# Design review: a nanobody against a bacterial methylated-DNA--[protein]-cysteine S-methyltransferase

The target is a bacterial methylated-DNA--[protein]-cysteine S-methyltransferase.

Target sequence: MVSYQRIYRVVRRIPQGRVATYGQVASLAGLAGHARQVGYALHALPDGTIVPWHRVVNAAGRISARATPGGDLVQRLLLEREGIRLDARGRVSLDQVRWKPRARVGAG

Starting nanobody, numbered sequentially rather than by an antibody scheme: EVQLVESGGGQVETGGSLRLSCQASGSNLNFLFMAWFRQRPGKEREFVATIWGDDDSTTYGSSVKGRFTISRDNAKSTVYLQMNSLKPEDTAVYYCYAYSPATDSWGQGTQVTVSS

Folding the sequences together gives this model.
Amino acid sequence: MVSYQRIYRVVRRIPQGRVATYGQVASLAGLAGHARQVGYALHALPDGTIVPWHRVVNAAGRISARATPGGDLVQRLLLEREGIRLDARGRVSLDQVRWKPRARVGAG
Amino acid sequence: EVQLVESGGGQVETGGSLRLSCQASGSNLNFLFMAWFRQRPGKEREFVATIWGDDDSTTYGSSVKGRFTISRDNAKSTVYLQMNSLKPEDTAVYYCYAYSPATDSWGQGTQVTVSS
Repeated sequence: MVSYQRIYRVVRRIPQGRVATYGQVASLAGLAGHARQVGYALHALPDGTIVPWHRVVNAAGRISARATPGGDLVQRLLLEREGIRLDARGRVSLDQVRWKPRARVGAG
Repeated sequence: EVQLVESGGGQVETGGSLRLSCQASGSNLNFLFMAWFRQRPGKEREFVATIWGDDDSTTYGSSVKGRFTISRDNAKSTVYLQMNSLKPEDTAVYYCYAYSPATDSWGQGTQVTVSS
């Protein structure tokens, strides 16, 4: 899907040690207001993807597992490896770790 | 495709020790990490320990830290879990897990039962 490729390009730009929300990714992909489409695109990623889906969290900063058993545990492990702390409920501090791209996103 | 086979489970008394093994086979065995998870009766699967493929660094769940040690062989295809000072609360099915961006795989699990 063309819109999925735009979403994946945005997600690939999230730096290591930073996260973006589904809504933020949607807006940067030209799909403002369509955060659910980001969820669908990330769910559609094949096994073996290089897209860093683990860096996308919900608006509360909480991890949102892929549909596989233990998927939330994998996302937690990947984020913690990058130095991001999560609380017991799987929340990150968006104030501290949210990706803040400079005013124009699209160089890539 | 990757297959993981756990072994070493069994029954042991409180305070005892067991060593679990997990042998990976197949292609593309350069995992980003391998891990142990467990599922206690009536509970969701929970994290036990991880060993990272690039530097062998390890991370442990809080309930097992200081009692369990994860390690692997020089060929990086077999991962171990040394479980010391076992408690009845450690009774669970233990699952091996291997992750890379190319693939991930779960073992079928091995039962550990710690009697009072």

All structures, and the effect of every replacement on binding, are computed predictions rather than measurements.

## Design 1: T103->H

The binder's T103, in CDR3, only grazes target G48. Once T103->H is in the sequence, affinity is predicted to be about unchanged.

The histidine finds no lasting partner on the target. Little is lost and nothing is gained, which probably explains the flat result. The starting sequence remains the best design so far.

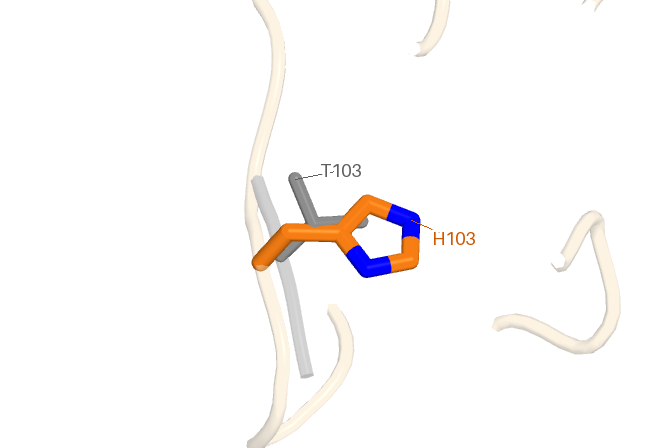
T103->H with the old binder laid onto the new pose, the old side chain gray and the new one orange; target residues, blue in close-ups, are too distant to be drawn here. The close-ups each come from a single predicted structure, whose polar contacts are dashed; the text follows the consensus of the predictions, so the two can differ.

## Design 2: Y97->T + P101->G

In CDR3, Y97 rests against target V74, and P101 forms main-chain hydrogen bonds with the backbone of target G48 and T49. Introducing Y97->T + P101->G is predicted to raise binding to the target.

T97 makes no steady contact, while the G101 backbone hydrogen-bonds to target W53. Elsewhere, binder F33, R45 and W52 gain contacts with target V74, L73 and L78, respectively. A smaller side chain and a more flexible loop may let the binder settle against this helix, though neither replacement can be credited alone. Both are carried forward.

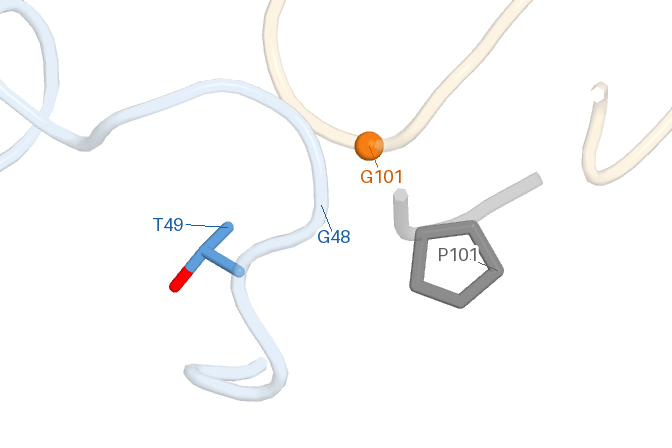
P101->G beside target G48 and T49.

## Design 3: F33->Y + T50->A

F33 in CDR1 lies against target V74, L77 and L78, and T50 in CDR2 brushes target L77. Once the F33->Y + T50->A variant is adopted, the binder is expected to bind the target far more loosely.

No reliable bound arrangement emerges, so there are no new contacts to interpret. The tyrosine may push a hydroxyl into a nonpolar patch where it lacks a hydrogen-bond partner, but the alanine could also contribute. Design 2 remains the best design so far.

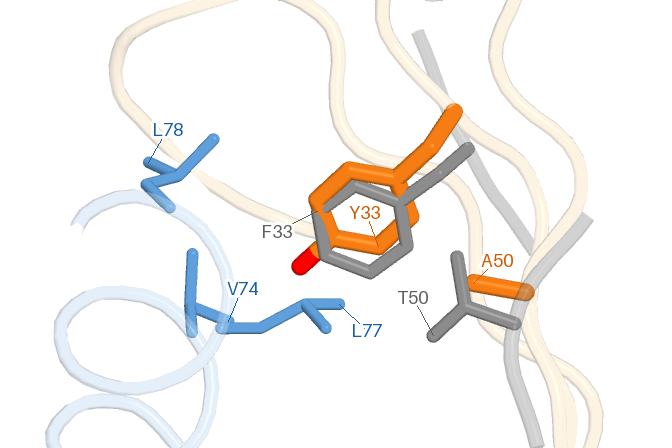
F33->Y + T50->A with target V74, L77 and L78.

## Design 4: T50->I + Y99->P

Binder T50 has only a glancing contact with target L77. Y99 in CDR3 sits against target W53, V74 and L78 and hydrogen-bonds to that tryptophan. With T50->I + Y99->P in the sequence, predicted affinity is much lower.

The binder can no longer be placed with confidence. Proline removes a large contact surface and restricts the CDR3 backbone, a plausible cause, although crowding by isoleucine cannot be excluded. Neither replacement is kept.

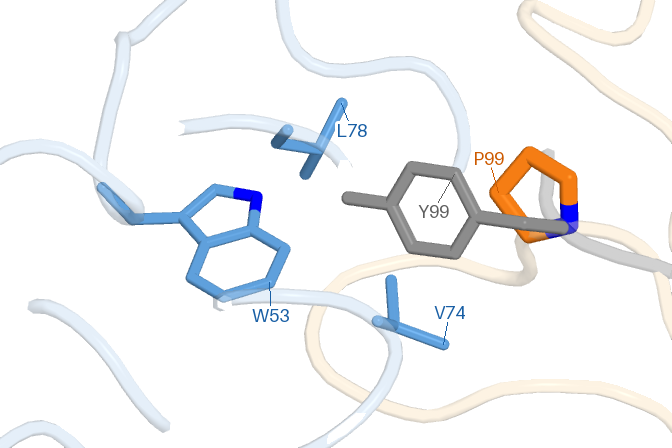
Y99->P with target W53, V74 and L78.

## Design 5: W52->Q + Y99->V

W52 in CDR2 covers target L78 and R81, while binder Y99 spans target W53, V74 and L78. Introducing W52->Q + Y99->V is predicted to lower binding sharply.

The modelled complex is too uncertain to assign contacts. Glutamine is smaller and more polar than tryptophan, and valine has much less reach than tyrosine, so either could leave the surface around target L78 poorly covered. Design 2 stays in place.

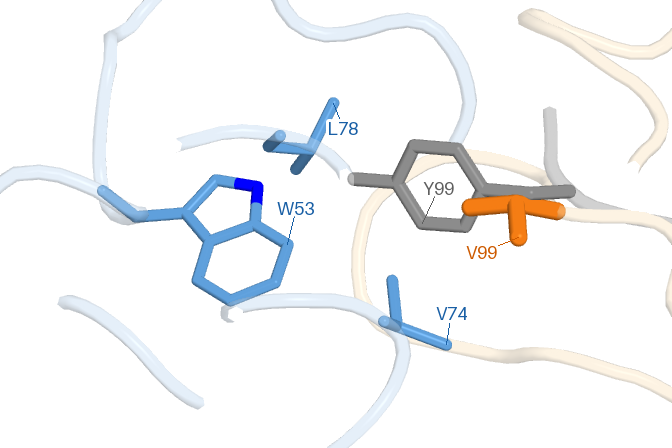
Y99->V with target W53, V74 and L78.

## Design 6: D104->S

D104 in CDR3 presses against the nonpolar side chain of target V74. Once the D104->S variant is adopted, the binder is predicted to bind the target more tightly.

Serine only skims V74, and the backbone hydrogen bond of binder G101 moves from target W53 to the backbone of target G48. The gain may come from removing a charge that is costly to shield from water beside a hydrophobic residue. In the starting design, D104 also lies near the like-charged target D47, so reduced repulsion is another possibility. The serine is carried forward.

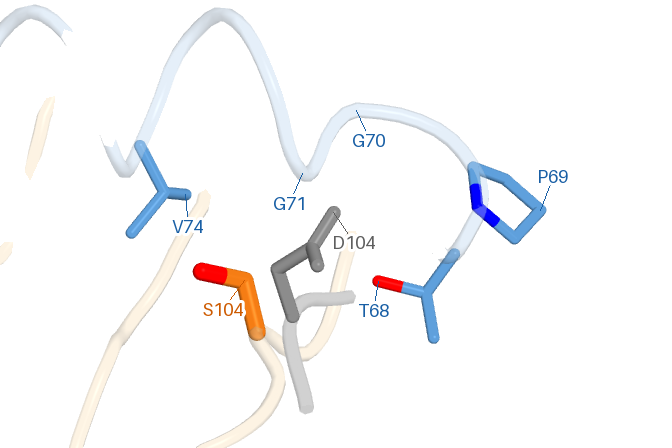
D104->S with target T68, P69, G70, G71 and V74.

## Design 7: D55->P

D55 in CDR2 forms a salt bridge with target R81. Once D55->P is in the sequence, affinity is expected to be far lower.

The prediction settles on no trustworthy binding position. Proline cannot pair with the arginine's positive charge, and it may also distort the CDR2 turn. Design 6 remains the best design so far.

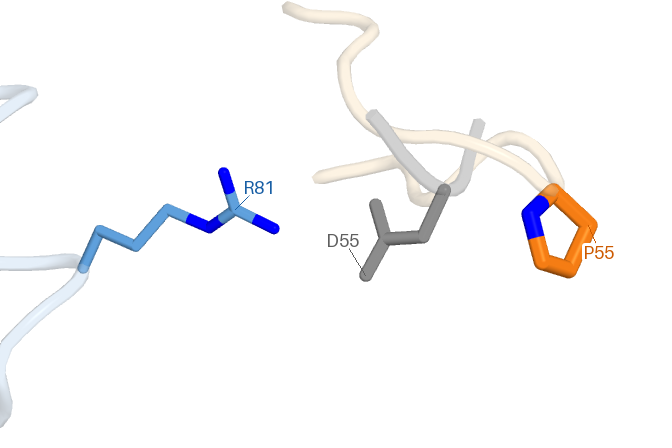
D55->P near target R81, with the variant laid onto the earlier design's pose.

## Design 8: G101->Y + A102->S

In CDR3, G101 shares a backbone hydrogen bond with target G48, and A102 touches target L45. Introducing G101->Y + A102->S greatly lowers computed binding to the target.

Y101 leans on target T49, and its backbone hydrogen-bonds to target W53. S102 also meets T49 and bonds to the backbone of target P46. However, the L45 contact is gone, and binder T103 loses a hydrogen bond to target D47. The new contacts do not obviously explain so large a drop, though the loop may need glycine's small size or flexibility. Both replacements are dropped.

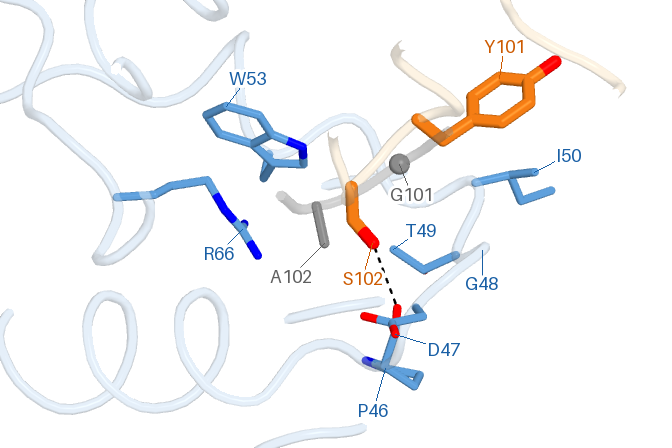
G101->Y + A102->S with target P46, D47, G48, T49, I50, W53 and R66.

## Design 9: S100->M

S100 in CDR3 hydrogen-bonds to target G48, backbone to backbone. With the S100->M variant adopted, the binder is predicted to bind the target much as before.

Methionine keeps that bond and adds contact with target D47. Binder A102 and T103 also gain interactions with D47, while binder G101 loses its bond to G48. These changes appear to offset one another, and a nonpolar side chain probably gains little beside an aspartate. Design 6 is retained.

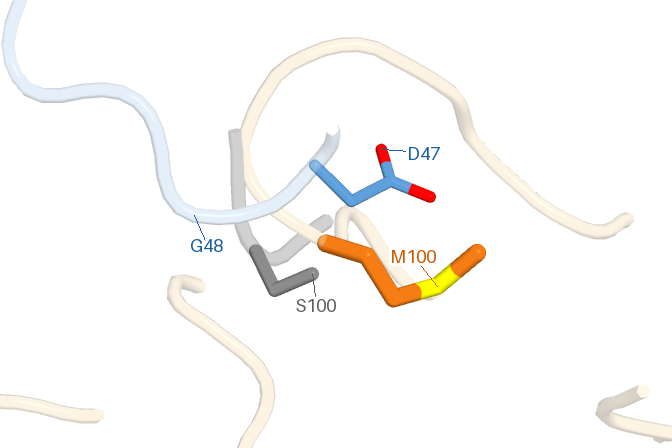
S100->M beside target D47 and G48.

## Design 10: D55->Y

Binder D55 pairs its negative charge with target R81. Once D55->Y is in the sequence, modelled affinity is much lower.

No dependable complex is predicted. Tyrosine lacks proline's backbone restriction yet also fares badly, which points to loss of the aspartate and its salt bridge as the likely shared cause. D55 stays.

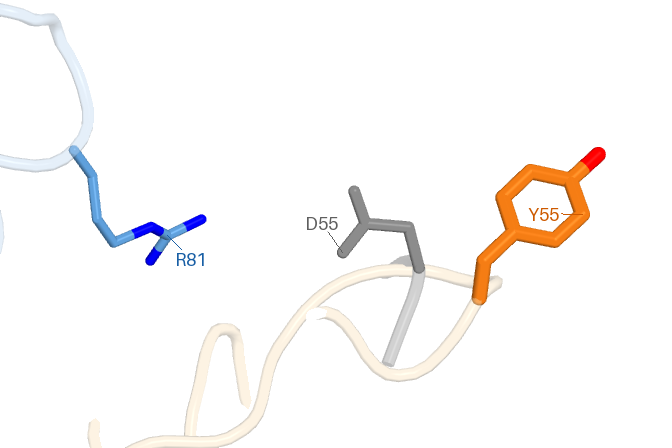
D55->Y near target R81.

## Design 11: D54->Y + S104->W

D54 in CDR2 also forms a salt bridge with target R81, and binder S104 lightly touches target V74. Introducing D54->Y + S104->W is expected to weaken binding severely.

The binder's position becomes uncertain. Losing the charge pair could be responsible, as could forcing a bulky ring into the space beside V74, and this design cannot separate the two. Design 6 is still the best design so far.

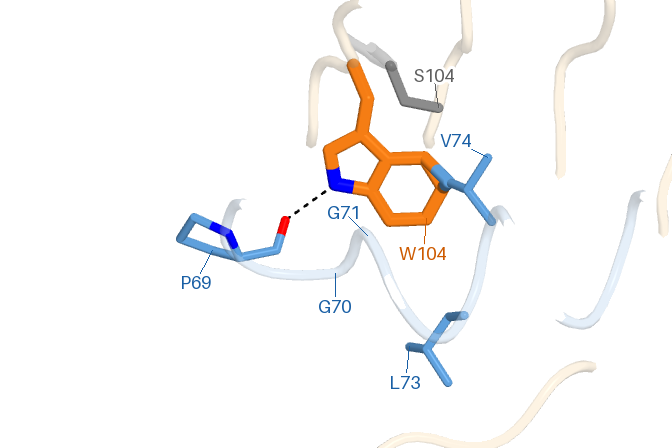
S104->W with target P69, G70, G71, L73 and V74.

## Design 12: A102->R + T103->H

Binder A102 contacts target L45. Its neighbour T103 hydrogen-bonds to target D47 through both backbone and side chain, and rests on target T68. Once the A102->R + T103->H variant is adopted, the binder is predicted to hold the target more tightly.

R102 lies along target L45 and W53 and hydrogen-bonds to the backbone of target L42. H103 keeps the backbone bond to D47 and adds a bond to the main chain of target H43, while binder G101 loses its bond to target G48.

Arginine plausibly suits this site because its long stem can cover nonpolar residues while its tip reaches a backbone carbonyl. T103->H alone is neutral in design 1, but the surrounding loop differs there, so the gain cannot be assigned to arginine alone. Both replacements are carried forward.

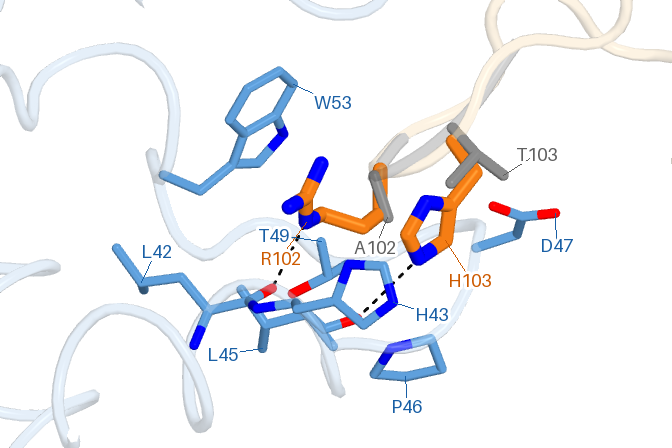
A102->R + T103->H with target L42, H43, L45, P46, D47, T49 and W53.

## Design 13: Y99->L

Binder Y99 nestles among target W53, V74 and L78, with a hydrogen bond to W53. Once Y99->L is in the sequence, affinity is predicted to be higher.

Leucine touches the same residues without the hydrogen bond. Binder S104 now sits more firmly against target V74, and binder H103 loses its backbone bond to target D47. The site seems to reward hydrophobic fit more than an aromatic ring or hydroxyl. Proline and valine may be too short to fill it, although both appear only alongside other replacements. This becomes the best design so far.

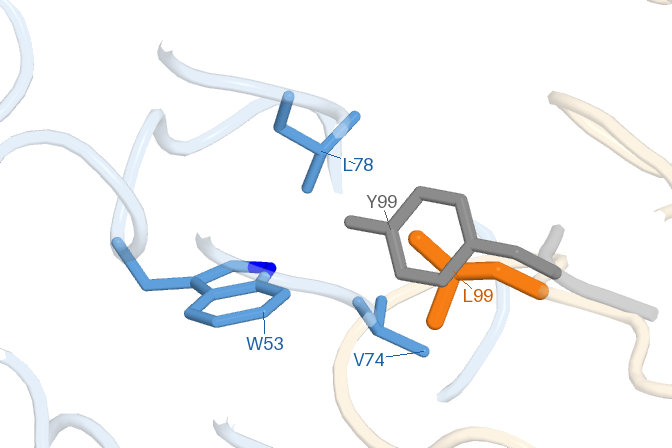
Y99->L with target W53, V74 and L78.

## Design 14: S104->T

Binder S104 sits against target V74. Introducing S104->T is predicted to cut binding to the target steeply.

Threonine still touches V74, and binder T50 gains contact with target L77. However, framework F37 loses L77, and binder S100 and H103 lose their hydrogen bonds to target G48 and H43, respectively. The extra methyl group may shift CDR3 within a tight space. A size limit would also fit serine's advantage over aspartate and the poor showing of the design containing tryptophan here. Serine is kept.

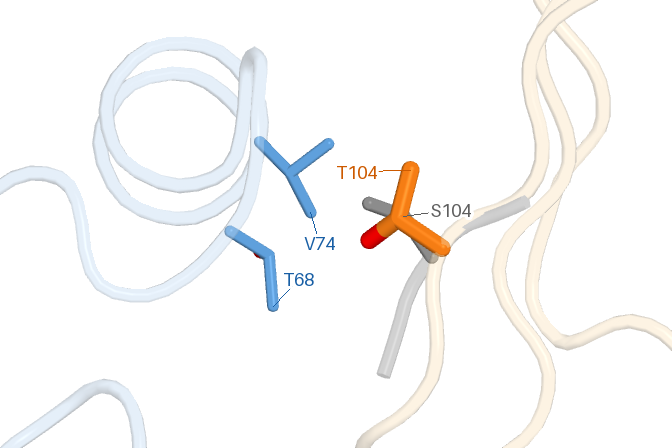
S104->T beside target T68 and V74.

## Design 15: W52->Q + S100->R

Binder W52 lies across target L78 and R81, and binder S100 has a backbone hydrogen bond with target G48. Once the W52->Q + S100->R variant is adopted, the binder is expected to bind far more loosely.

R100 forms a salt bridge with target D47 but gives up the G48 bond. Q52 scarcely reaches R81, binder D54 and D55 lose their salt bridges to it, and binder H103 loses its bond to target H43. The tryptophan may help hold R81 in place for the aspartates. Both designs containing W52->Q fare badly, though neither isolates it. Design 13 remains the best design so far.

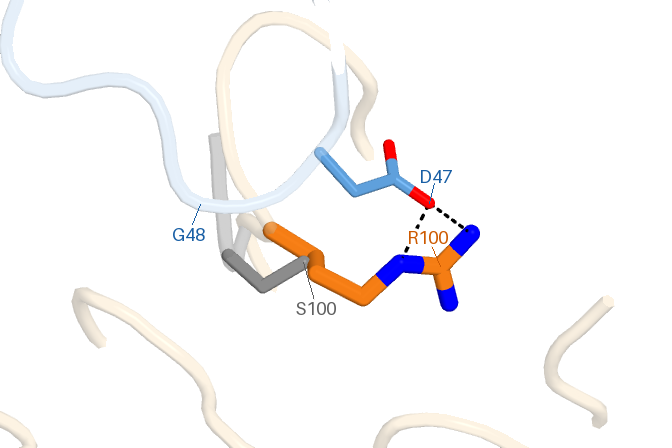
S100->R beside target D47 and G48.

## Design 16: S100->N + G101->F

The backbones of binder S100 and G101 hydrogen-bond to target G48 and W53, respectively. With S100->N + G101->F in the sequence, computed affinity is far lower.

N100 has no stable contact, and F101 rests on target G48 and T49. Binder R102 switches its hydrogen bond from target L42 to L45, while binder L99 loses target W53 and binder H103 loses its bond to target H43. The ring may displace the loop, consistent with design 8, but both designs include a second replacement. Neither change is kept.

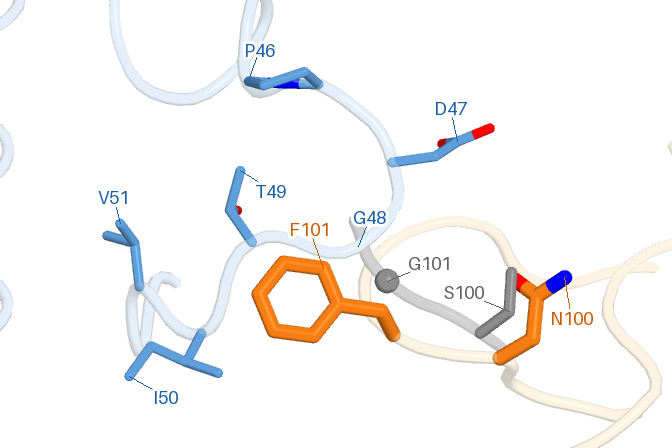
S100->N + G101->F with target P46, D47, G48, T49, I50 and V51.

## The resulting nanobody

Design 13 is the best overall, with a confidently modelled interface and far better predicted binding than the start. It carries Y97->T + Y99->L + P101->G + A102->R + T103->H + D104->S, all in CDR3.

Final sequence: EVQLVESGGGQVETGGSLRLSCQASGSNLNFLFMAWFRQRPGKEREFVATIWGDDDSTTYGSSVKGRFTISRDNAKSTVYLQMNSLKPEDTAVYYCTALSGRHSSWGQGTQVTVSS

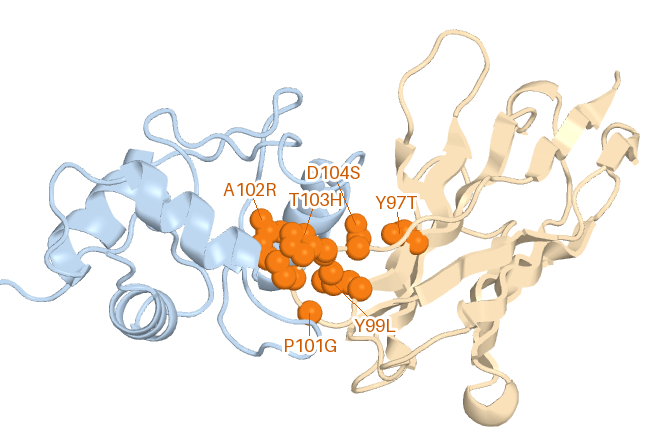
The whole final complex, with the target pale blue, the binder pale orange and the side chains that differ from the start as orange spheres.

## What this target wants from a binder

The predictions favor hydrophobic cover over the target's helical L73, V74, L77 and L78 and nearby W53. Binder F33, F37, F47, W52 and L99 supply most of it, with framework R45 and W106 meeting L73. Leucine is preferred to tyrosine at binder position 99. At target R81, the favored arrangement is acidic side chains at binder positions 54 and 55, supported by W52 and a hydrogen bond from S57.

In CDR3, the predictions favor small residues at 100 and 101, whose backbones bond to target G48 and W53, although methionine is tolerated at 100. Arginine at 102 and histidine at 103 together reach the backbone of target L42 and H43. Position 104 does best with a small, uncharged serine.

The clearest things to avoid in the binder are replacing D55 and enlarging S104, even to threonine. Paired replacements also argue, less directly, against aromatic rings at 101, tyrosine at 33 or 54, glutamine at 52, and proline or valine at 99.